# Mutating a nanobody against a ribosomal-protein-alanine N-acetyltransferase

The target is a ribosomal-protein-alanine N-acetyltransferase from an Acetobacteraceae bacterium. The site spans a helical patch, strands bearing both acidic and basic side chains, and neighbouring loops with aromatic residues.

Target sequence: MILKSEVEKEKRIMRPICMAHVPLLALIDEKCFASDLCWSADLFRSVLETGGWGEFLMLAEMPIGFYLCRSVAGETEILTLGILPEFQGKGLGKYLMESLFKGAKSYKAEEIFLEVEESNFAARRLYQNSGFKILGRRADYYGKGRDAFVMGFRPVWPE

Starting nanobody: QVQLVESGGGLVQAGGSLRLSCAASGRTDIPNNMGWFRQAQGKEREFVATINWNNGDTYYTNSVKGRFTISRDDATNTVYLQMNSLKPEDTAIYYCAATQLRRERYAYDERFYLYWGQGTQVTVSS

A model of the two together, with the target as the first chain:
Amino acid sequence: MILKSEVEKEKRIMRPICMAHVPLLALIDEKCFASDLCWSADLFRSVLETGGWGEFLMLAEMPIGFYLCRSVAGETEILTLGILPEFQGKGLGKYLMESLFKGAKSYKAEEIFLEVEESNFAARRLYQNSGFKILGRRADYYGKGRDAFVMGFRPVWPE
Amino acid sequence: QVQLVESGGGLVQAGGSLRLSCAASGRTDIPNNMGWFRQAQGKEREFVATINWNNGDTYYTNSVKGRFTISRDDATNTVYLQMNSLKPEDTAIYYCAATQLRRERYAYDERFYLYWGQGTQVTVSS
Repeated sequence: MILKSEVEKEKRIMRPICMAHVPLLALIDEKCFASDLCWSADLFRSVLETGGWGEFLMLAEMPIGFYLCRSVAGETEILTLGILPEFQGKGLGKYLMESLFKGAKSYKAEEIFLEVEESNFAARRLYQNSGFKILGRRADYYGKGRDAFVMGFRPVWPE
Repeated sequence: QVQLVESGGGLVQAGGSLRLSCAASGRTDIPNNMGWFRQAQGKEREFVATINWNNGDTYYTNSVKGRFTISRDDATNTVYLQMNSLKPEDTAIYYCAATQLRRERYAYDERFYLYWGQGTQVTVSS
């Protein structure tokens, strides 16, 4: 059990995901998402093999969340992002997004994109608070009656 | 975990038609995009068509637009490729493939397709 004081800034760190982490990544993903939204280990491996990048959110040496992105020609896409349920609602999403933006800056992102289920109000709020705007909607993207918003952000990078 | 089995290939004269089938079996969670790639002898494998399983959106490479139609049957977990007005240039091994990625911009990239059929030969004689 992790005490509230252990979620404070001085005990959290971001660590790069590498190929050896695929089984762990799949395990965390399974705990974050419903089965119809989960990625297989093979998909994580394929994305990493084709230039995907991301980090684990670590708390006291325990991975409690992650993000995975892909960057091409000034565009960065957030492919998936999750925080273990027992650690949600504690401001850790903002911390994760700040690190994600540092990575996107290093890839010289001119625009960052994602897709999020319309009913996922917590994720939508995190992205809106991070500067993302709704660009469009995709009908039935996650299943019948389960639309997605396409969201985008055009960063102005500090030097 | 998902097995893909193609059928319907064969020899046909230019201007003719063929219908390819790809049945998906295994786990009950169907991949998000299923479609077809093809490889002519001596060439790289190329995207042909894909269908989004959830909303039915279809995408085609330009050279087959208007001639090929991809469709699905939810009851049998089967994807079809109706190929009309066939040309000798359509001669290739056609592979059924599936991916868990939903975004259409990745539906054209074979590296994201994790499940593949064995391929079926389509030969169009002039």

Residues are numbered sequentially along each chain, without an antibody numbering scheme. All structures and outcomes here are computed predictions, plausible but untested by experiment. Each candidate is made from, and compared with, the working design, meaning the best one so far.

## L101F and R102K

In the binder's CDR3 loop, Leu101 rests against target Trp39 and Leu43, while Arg102 lies on target Tyr141 and Tyr142 and hydrogen-bonds to the Asp36 backbone. With phenylalanine and lysine in their places, the candidate is expected to be a weaker binder and is dropped. It cannot be placed reliably on the target, and either mutation could be responsible.

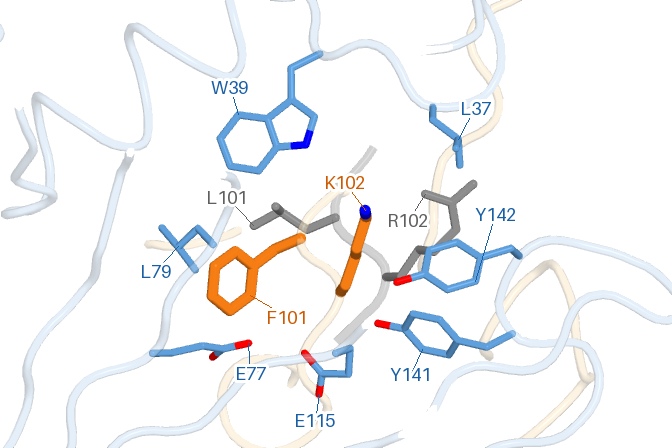
L101F and R102K, with old side chains gray, new ones orange, and target residues, including Trp39, Tyr141 and Tyr142, blue. The close-ups each come from a single predicted structure, whose polar contacts are dashed; the description keeps to bonds found in a majority of the models.

## N54L and R103E

Binder Asn54, in CDR2, hydrogen-bonds to the backbone of target Tyr141. Binder Arg103 forms salt bridges with target Glu77 and Glu115. Changing them to leucine and glutamate is expected to give a weaker binder, so both stay as they were. No dependable pose emerges. Leucine cannot make the side-chain hydrogen bond, and glutamate would face like charges, so both mutations may contribute.

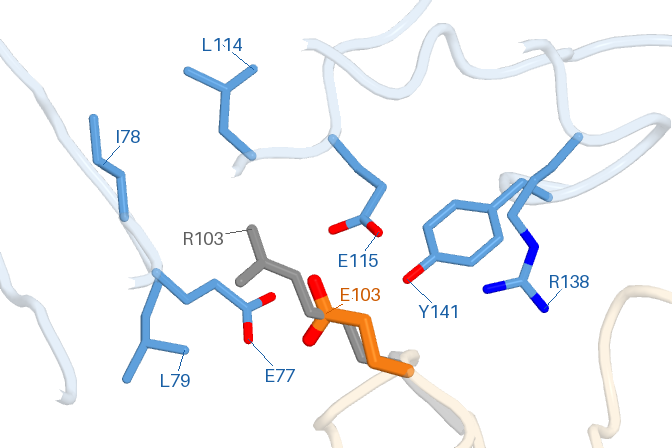
R103E beside target Glu77, Ile78, Leu79 and Glu115.

## R102Y

Tyrosine replaces binder Arg102, which contacts target Asp36, Tyr141 and Tyr142. This candidate is expected to be a stronger binder and becomes the working design.

Tyr102 hydrogen-bonds to target Tyr141 through its backbone, and the nanobody shifts. Binder Asp29 and Asn32 gain hydrogen bonds to target Ser40 and Tyr141 respectively, while binder Arg103 loses touch with target Ile78 and Leu79. The benefit may come from this repositioning more than from the ring itself.

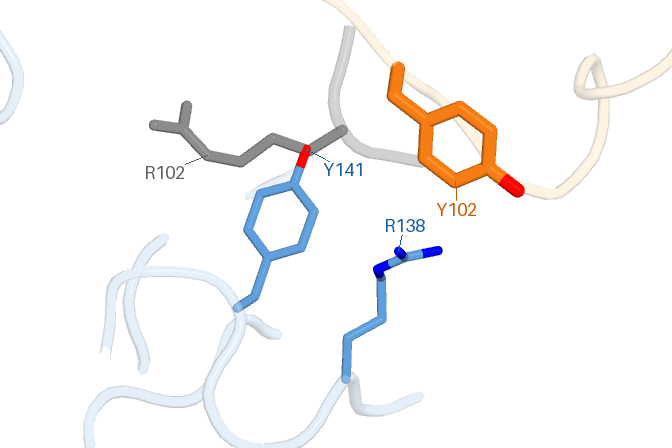
R102Y near target Arg138 and Tyr141, with the old binder laid onto the new pose.

## Q100Y and R111V

In the shifted pose, binder Gln100 leans on target Leu43, and binder Arg111 only grazes target Arg70 and Val72. A much weaker binder is expected when they become tyrosine and valine, and neither mutation is kept. The pose is too uncertain for contacts to explain the loss.

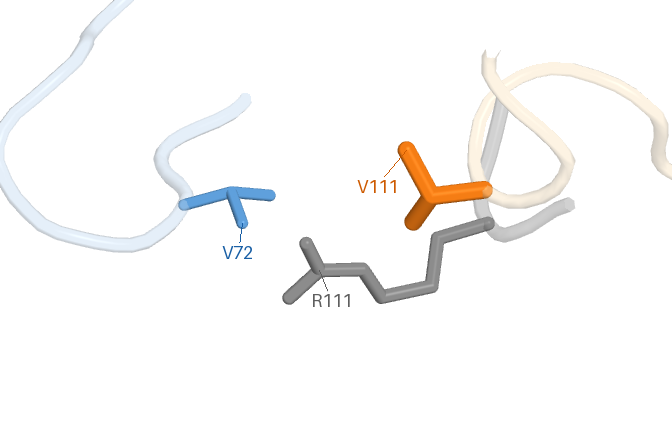
R111V near target Val72, with the variant laid onto the earlier design's pose.

## N55E

Binder Asn55, in CDR2, hydrogen-bonds to the backbone of target Ala139 and sits against Asp140. The glutamate candidate is expected to be a much weaker binder and is set aside. It has no reliable pose, but a longer, acidic side chain plausibly fits poorly beside target Asp140.

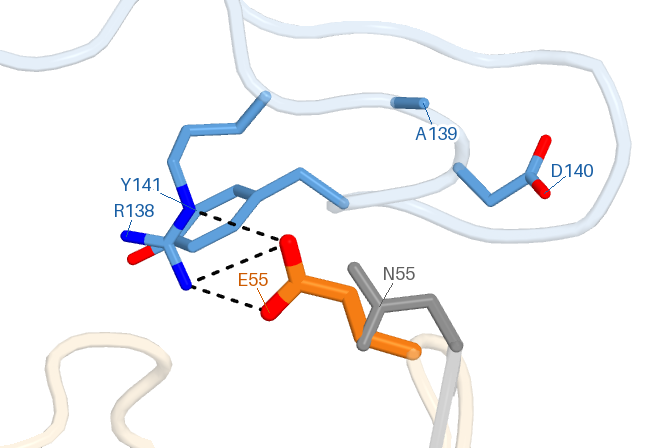
N55E beside target Arg138, Ala139, Asp140 and Tyr141.

## R103Y and E104M

Binder Arg103 pairs with target Glu77 and Glu115, and binder Glu104 with target Arg138. Substituting tyrosine and methionine is expected to make a far weaker binder, leaving the working design unchanged. The candidate's placement is uncertain. Leaving the target glutamates without their positive partner is a likely cost, although the two mutations are not tested separately.

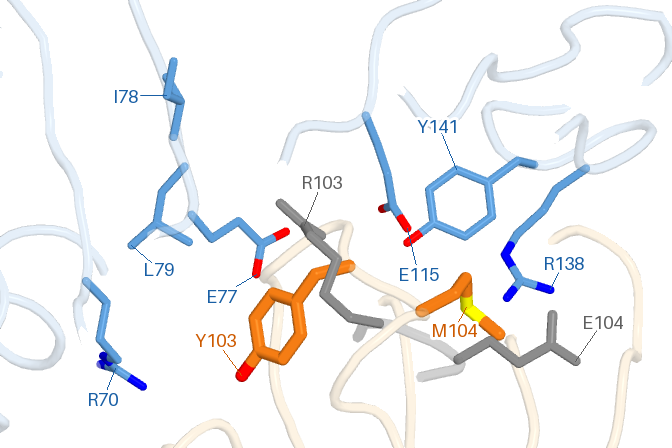
R103Y and E104M among target Glu77, Glu115, Arg138 and Tyr141.

## Y102R and F112L

Binder Tyr102, whose backbone bonds to target Tyr141, reverts to arginine, and binder Phe112, which lies against target Arg70, becomes leucine. The result is expected to be a stronger binder, and both mutations are carried forward.

The pose shifts again. Arg102 regains its contacts with target Asp36, Tyr141 and Tyr142, while Leu112 settles against target Ser46 and Val47. This candidate differs from the starting nanobody only by F112L, so its advantage over the start belongs to leucine. The smaller, branched side chain probably fits the helix surface better than a flat ring.

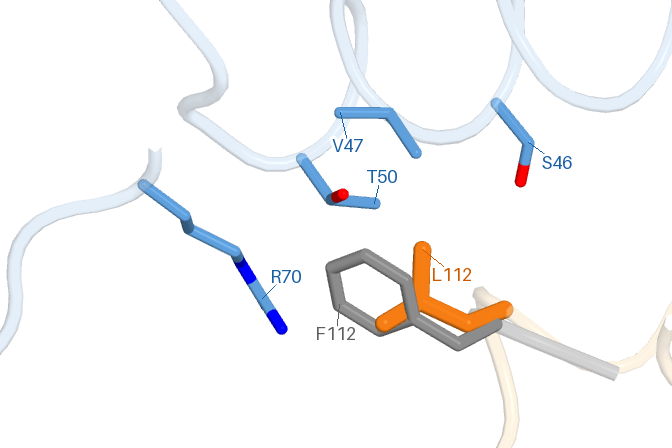
F112L near target Ser46, Val47, Thr50 and Arg70, with the old binder laid onto the new pose.

## E104P

Proline replaces binder Glu104, the CDR3 residue that forms a salt bridge with target Arg138. The candidate is expected to be a stronger binder and takes over as the working design.

Pro104 rests against Arg138, and binder Asp57 also loses its salt bridge to that residue. Charge pairing with Arg138 thus appears dispensable. Proline may help by stiffening the loop, or by removing a negative charge that lies close to target Glu115 in the starting pose.

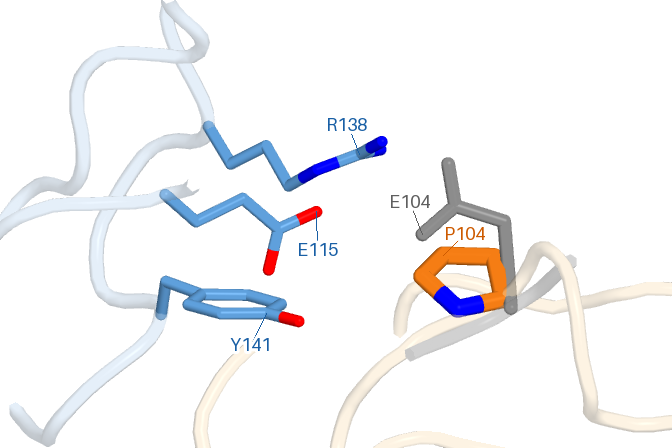
E104P with target Glu115, Arg138 and Tyr141.

## N55D

Binder Asn55, still bonded to the target's Ala139 backbone and touching Asp140, becomes the similarly sized aspartate. This is expected to be a much weaker binder, so asparagine stays.

Asp55 trades those contacts for a salt bridge with target Arg138 and contact with Tyr141. Binder Arg102 and Arg103 lose hydrogen bonds as well. Aspartate lacks the amide's hydrogen-bond donor and may be repelled by Asp140, costs that the salt bridge apparently cannot repay.

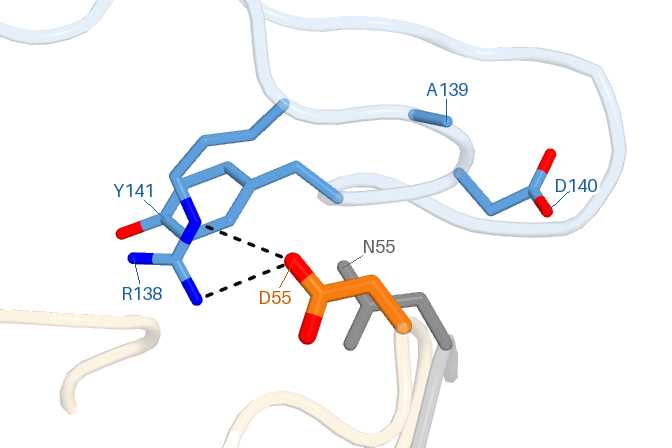
N55D beside target Arg138, Ala139, Asp140 and Tyr141.

## N55Q

Glutamine lengthens by one carbon the amide side chain that binder Asn55 presents to target Ala139 and Asp140. Again a much weaker binder is expected, and the mutation is discarded.

Gln55 keeps the Ala139 hydrogen bond but touches target Tyr141 in place of Asp140, and binder Asn54 loses its bond to the Tyr141 backbone. Since even a neutral amide fares poorly, this position seems to depend on reach as well as chemistry.

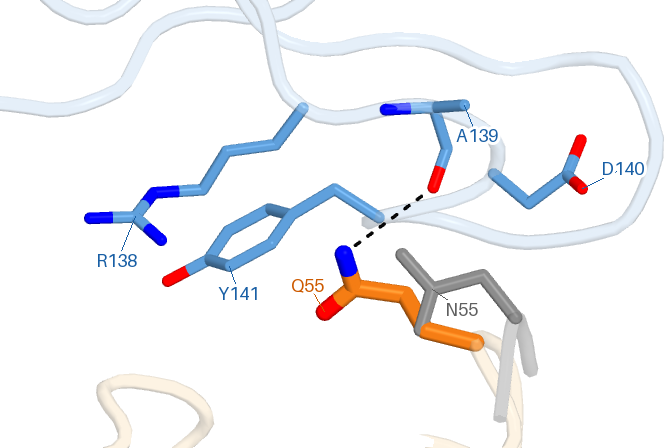
N55Q at the target segment from Arg138 to Tyr141.

## R111A

Binder Arg111 touches target Thr50 and sits near the like charge of target Arg70. Trimmed to alanine here, the nanobody is expected to be a much weaker binder, and arginine is retained. Ala111 still touches Thr50, and its backbone hydrogen-bonds to target Ser46. These contacts do not explain the loss, which comes despite the removal of an apparent repulsion.

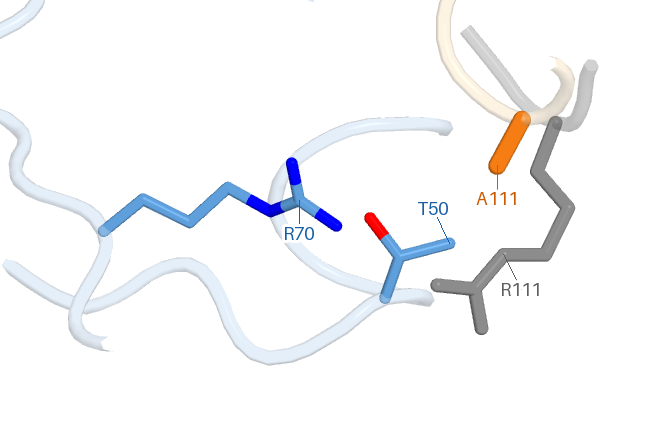
R111A near target Thr50 and Arg70.

## N52F and R105G

Binder Asn52, in CDR2, just brushes target Tyr141. Binder Arg105 forms salt bridges with target Glu75 and Glu77 and lies against Phe113. With phenylalanine and glycine respectively, the candidate is expected to be a far weaker binder and is not kept.

Phe52 makes fuller contact with Tyr141, but Gly105 has no lasting contact with the target. The lost salt bridges are a likely cause, although the new ring could share responsibility.

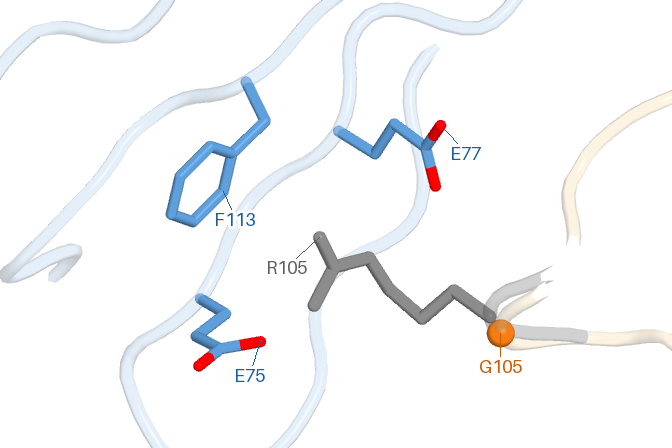
R105G with target Glu75, Glu77 and Phe113.

## P31I and Y59I

Binder Pro31 in CDR1 and Tyr59 in CDR2, neither in stable contact with the target, both become isoleucine. A stronger binder is expected, and the pair enters the working design.

Neither isoleucine makes a stable contact, but binder Gln100 now rests against target Trp39 and Leu43. The effect is presumably indirect, perhaps through loop shape, and cannot be assigned to either mutation alone.

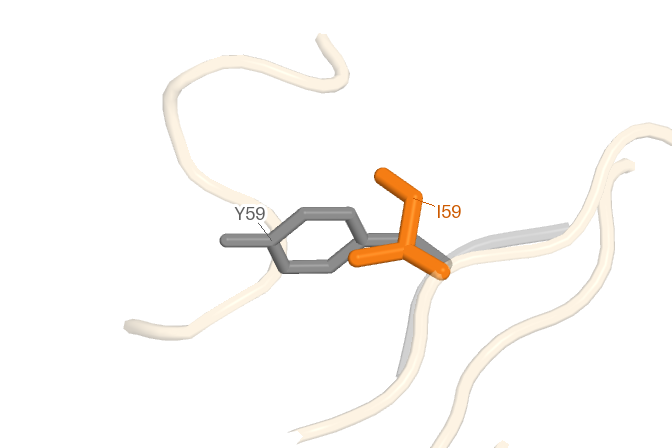
Y59I, with no target residue close enough to be drawn.

## N52R and R105L

Arginine replaces binder Asn52, at the edge of target Tyr141, and leucine replaces binder Arg105, the partner of target Glu75 and Glu77. The combination is expected to be a much weaker binder and is dropped.

Arg52 lies on Tyr141, and Leu105 touches Glu77 without balancing its charge. Binder Arg103 and Pro104 lose contacts too. Both candidates lacking Arg105 suggest that its charge matters, although both also alter position 52.

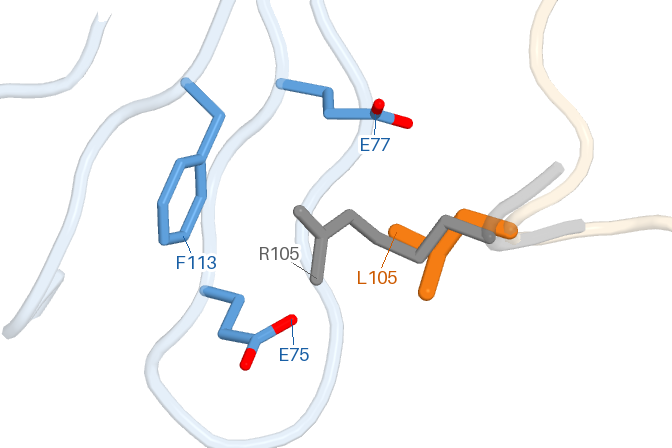
R105L with target Glu75, Glu77 and Phe113.

## N52W and N55D

Binder Asn52, skimming target Tyr141, becomes tryptophan, while binder Asn55, against target Ala139 and Asp140, becomes aspartate. This candidate is expected to be a much weaker binder, and the working design stands.

Trp52 lies against Tyr141, and Asp55 again exchanges the backbone hydrogen bond for a salt bridge with target Arg138. N55D is costly on its own and could account for the result, leaving the tryptophan's effect unknown.

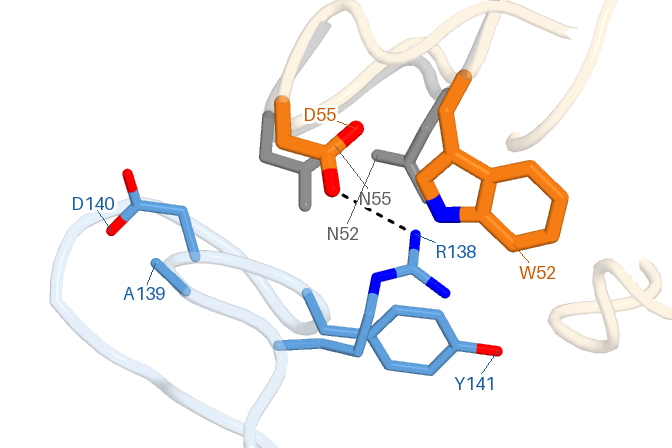
N52W and N55D beside target Arg138, Ala139, Asp140 and Tyr141.

## The design with P31I, Y59I, E104P and F112L

The best design overall carries these four mutations. It is expected to be a much stronger binder than the starting nanobody, and its interface is predicted with confidence.

Final sequence: QVQLVESGGGLVQAGGSLRLSCAASGRTDIINNMGWFRQAQGKEREFVATINWNNGDTIYTNSVKGRFTISRDDATNTVYLQMNSLKPEDTAIYYCAATQLRRPRYAYDERLYLYWGQGTQVTVSS

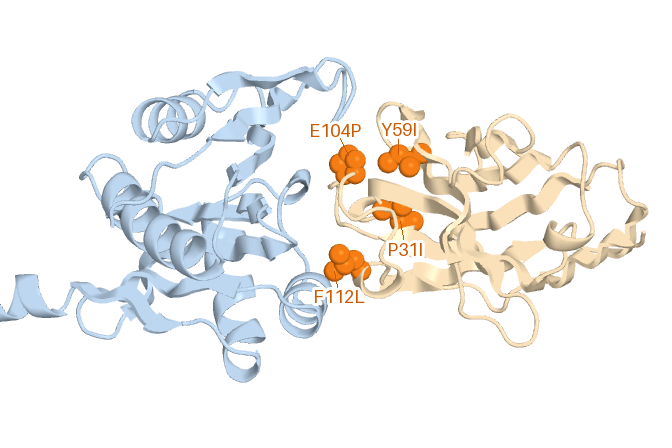
The whole final complex, with the target pale blue, the binder pale orange and the side chains that differ from the start as orange spheres.

## What this target wants from a binder

The predictions favor an interface carried mainly by CDR3. Binder Arg103 and Arg105 supply positive charge to the strand surface formed by target Glu75, Glu77 and Glu115, and binder Arg102 lies along target Tyr141 and Tyr142. Proline is preferred to glutamate at binder position 104. Binder Gln100, Leu101 and Leu114 cover the region around target Trp39 and Leu43, and leucine is preferred to phenylalanine at binder position 112, against target Val47.

In CDR2, the predictions favor short, neutral amides at positions 54 and 55 to hydrogen-bond with the target's loop backbone. The evidence is clearest for Asn55. Isoleucines at binder positions 31 and 59 are favored as a pair, apparently acting indirectly.

The predictions argue against acidic or longer side chains at binder position 55 and against shortening Arg111. They also discourage replacing Arg103 or Arg105, although that evidence comes only from paired mutations. A new salt bridge to target Arg138 is not, by itself, a reason to expect a stronger binder.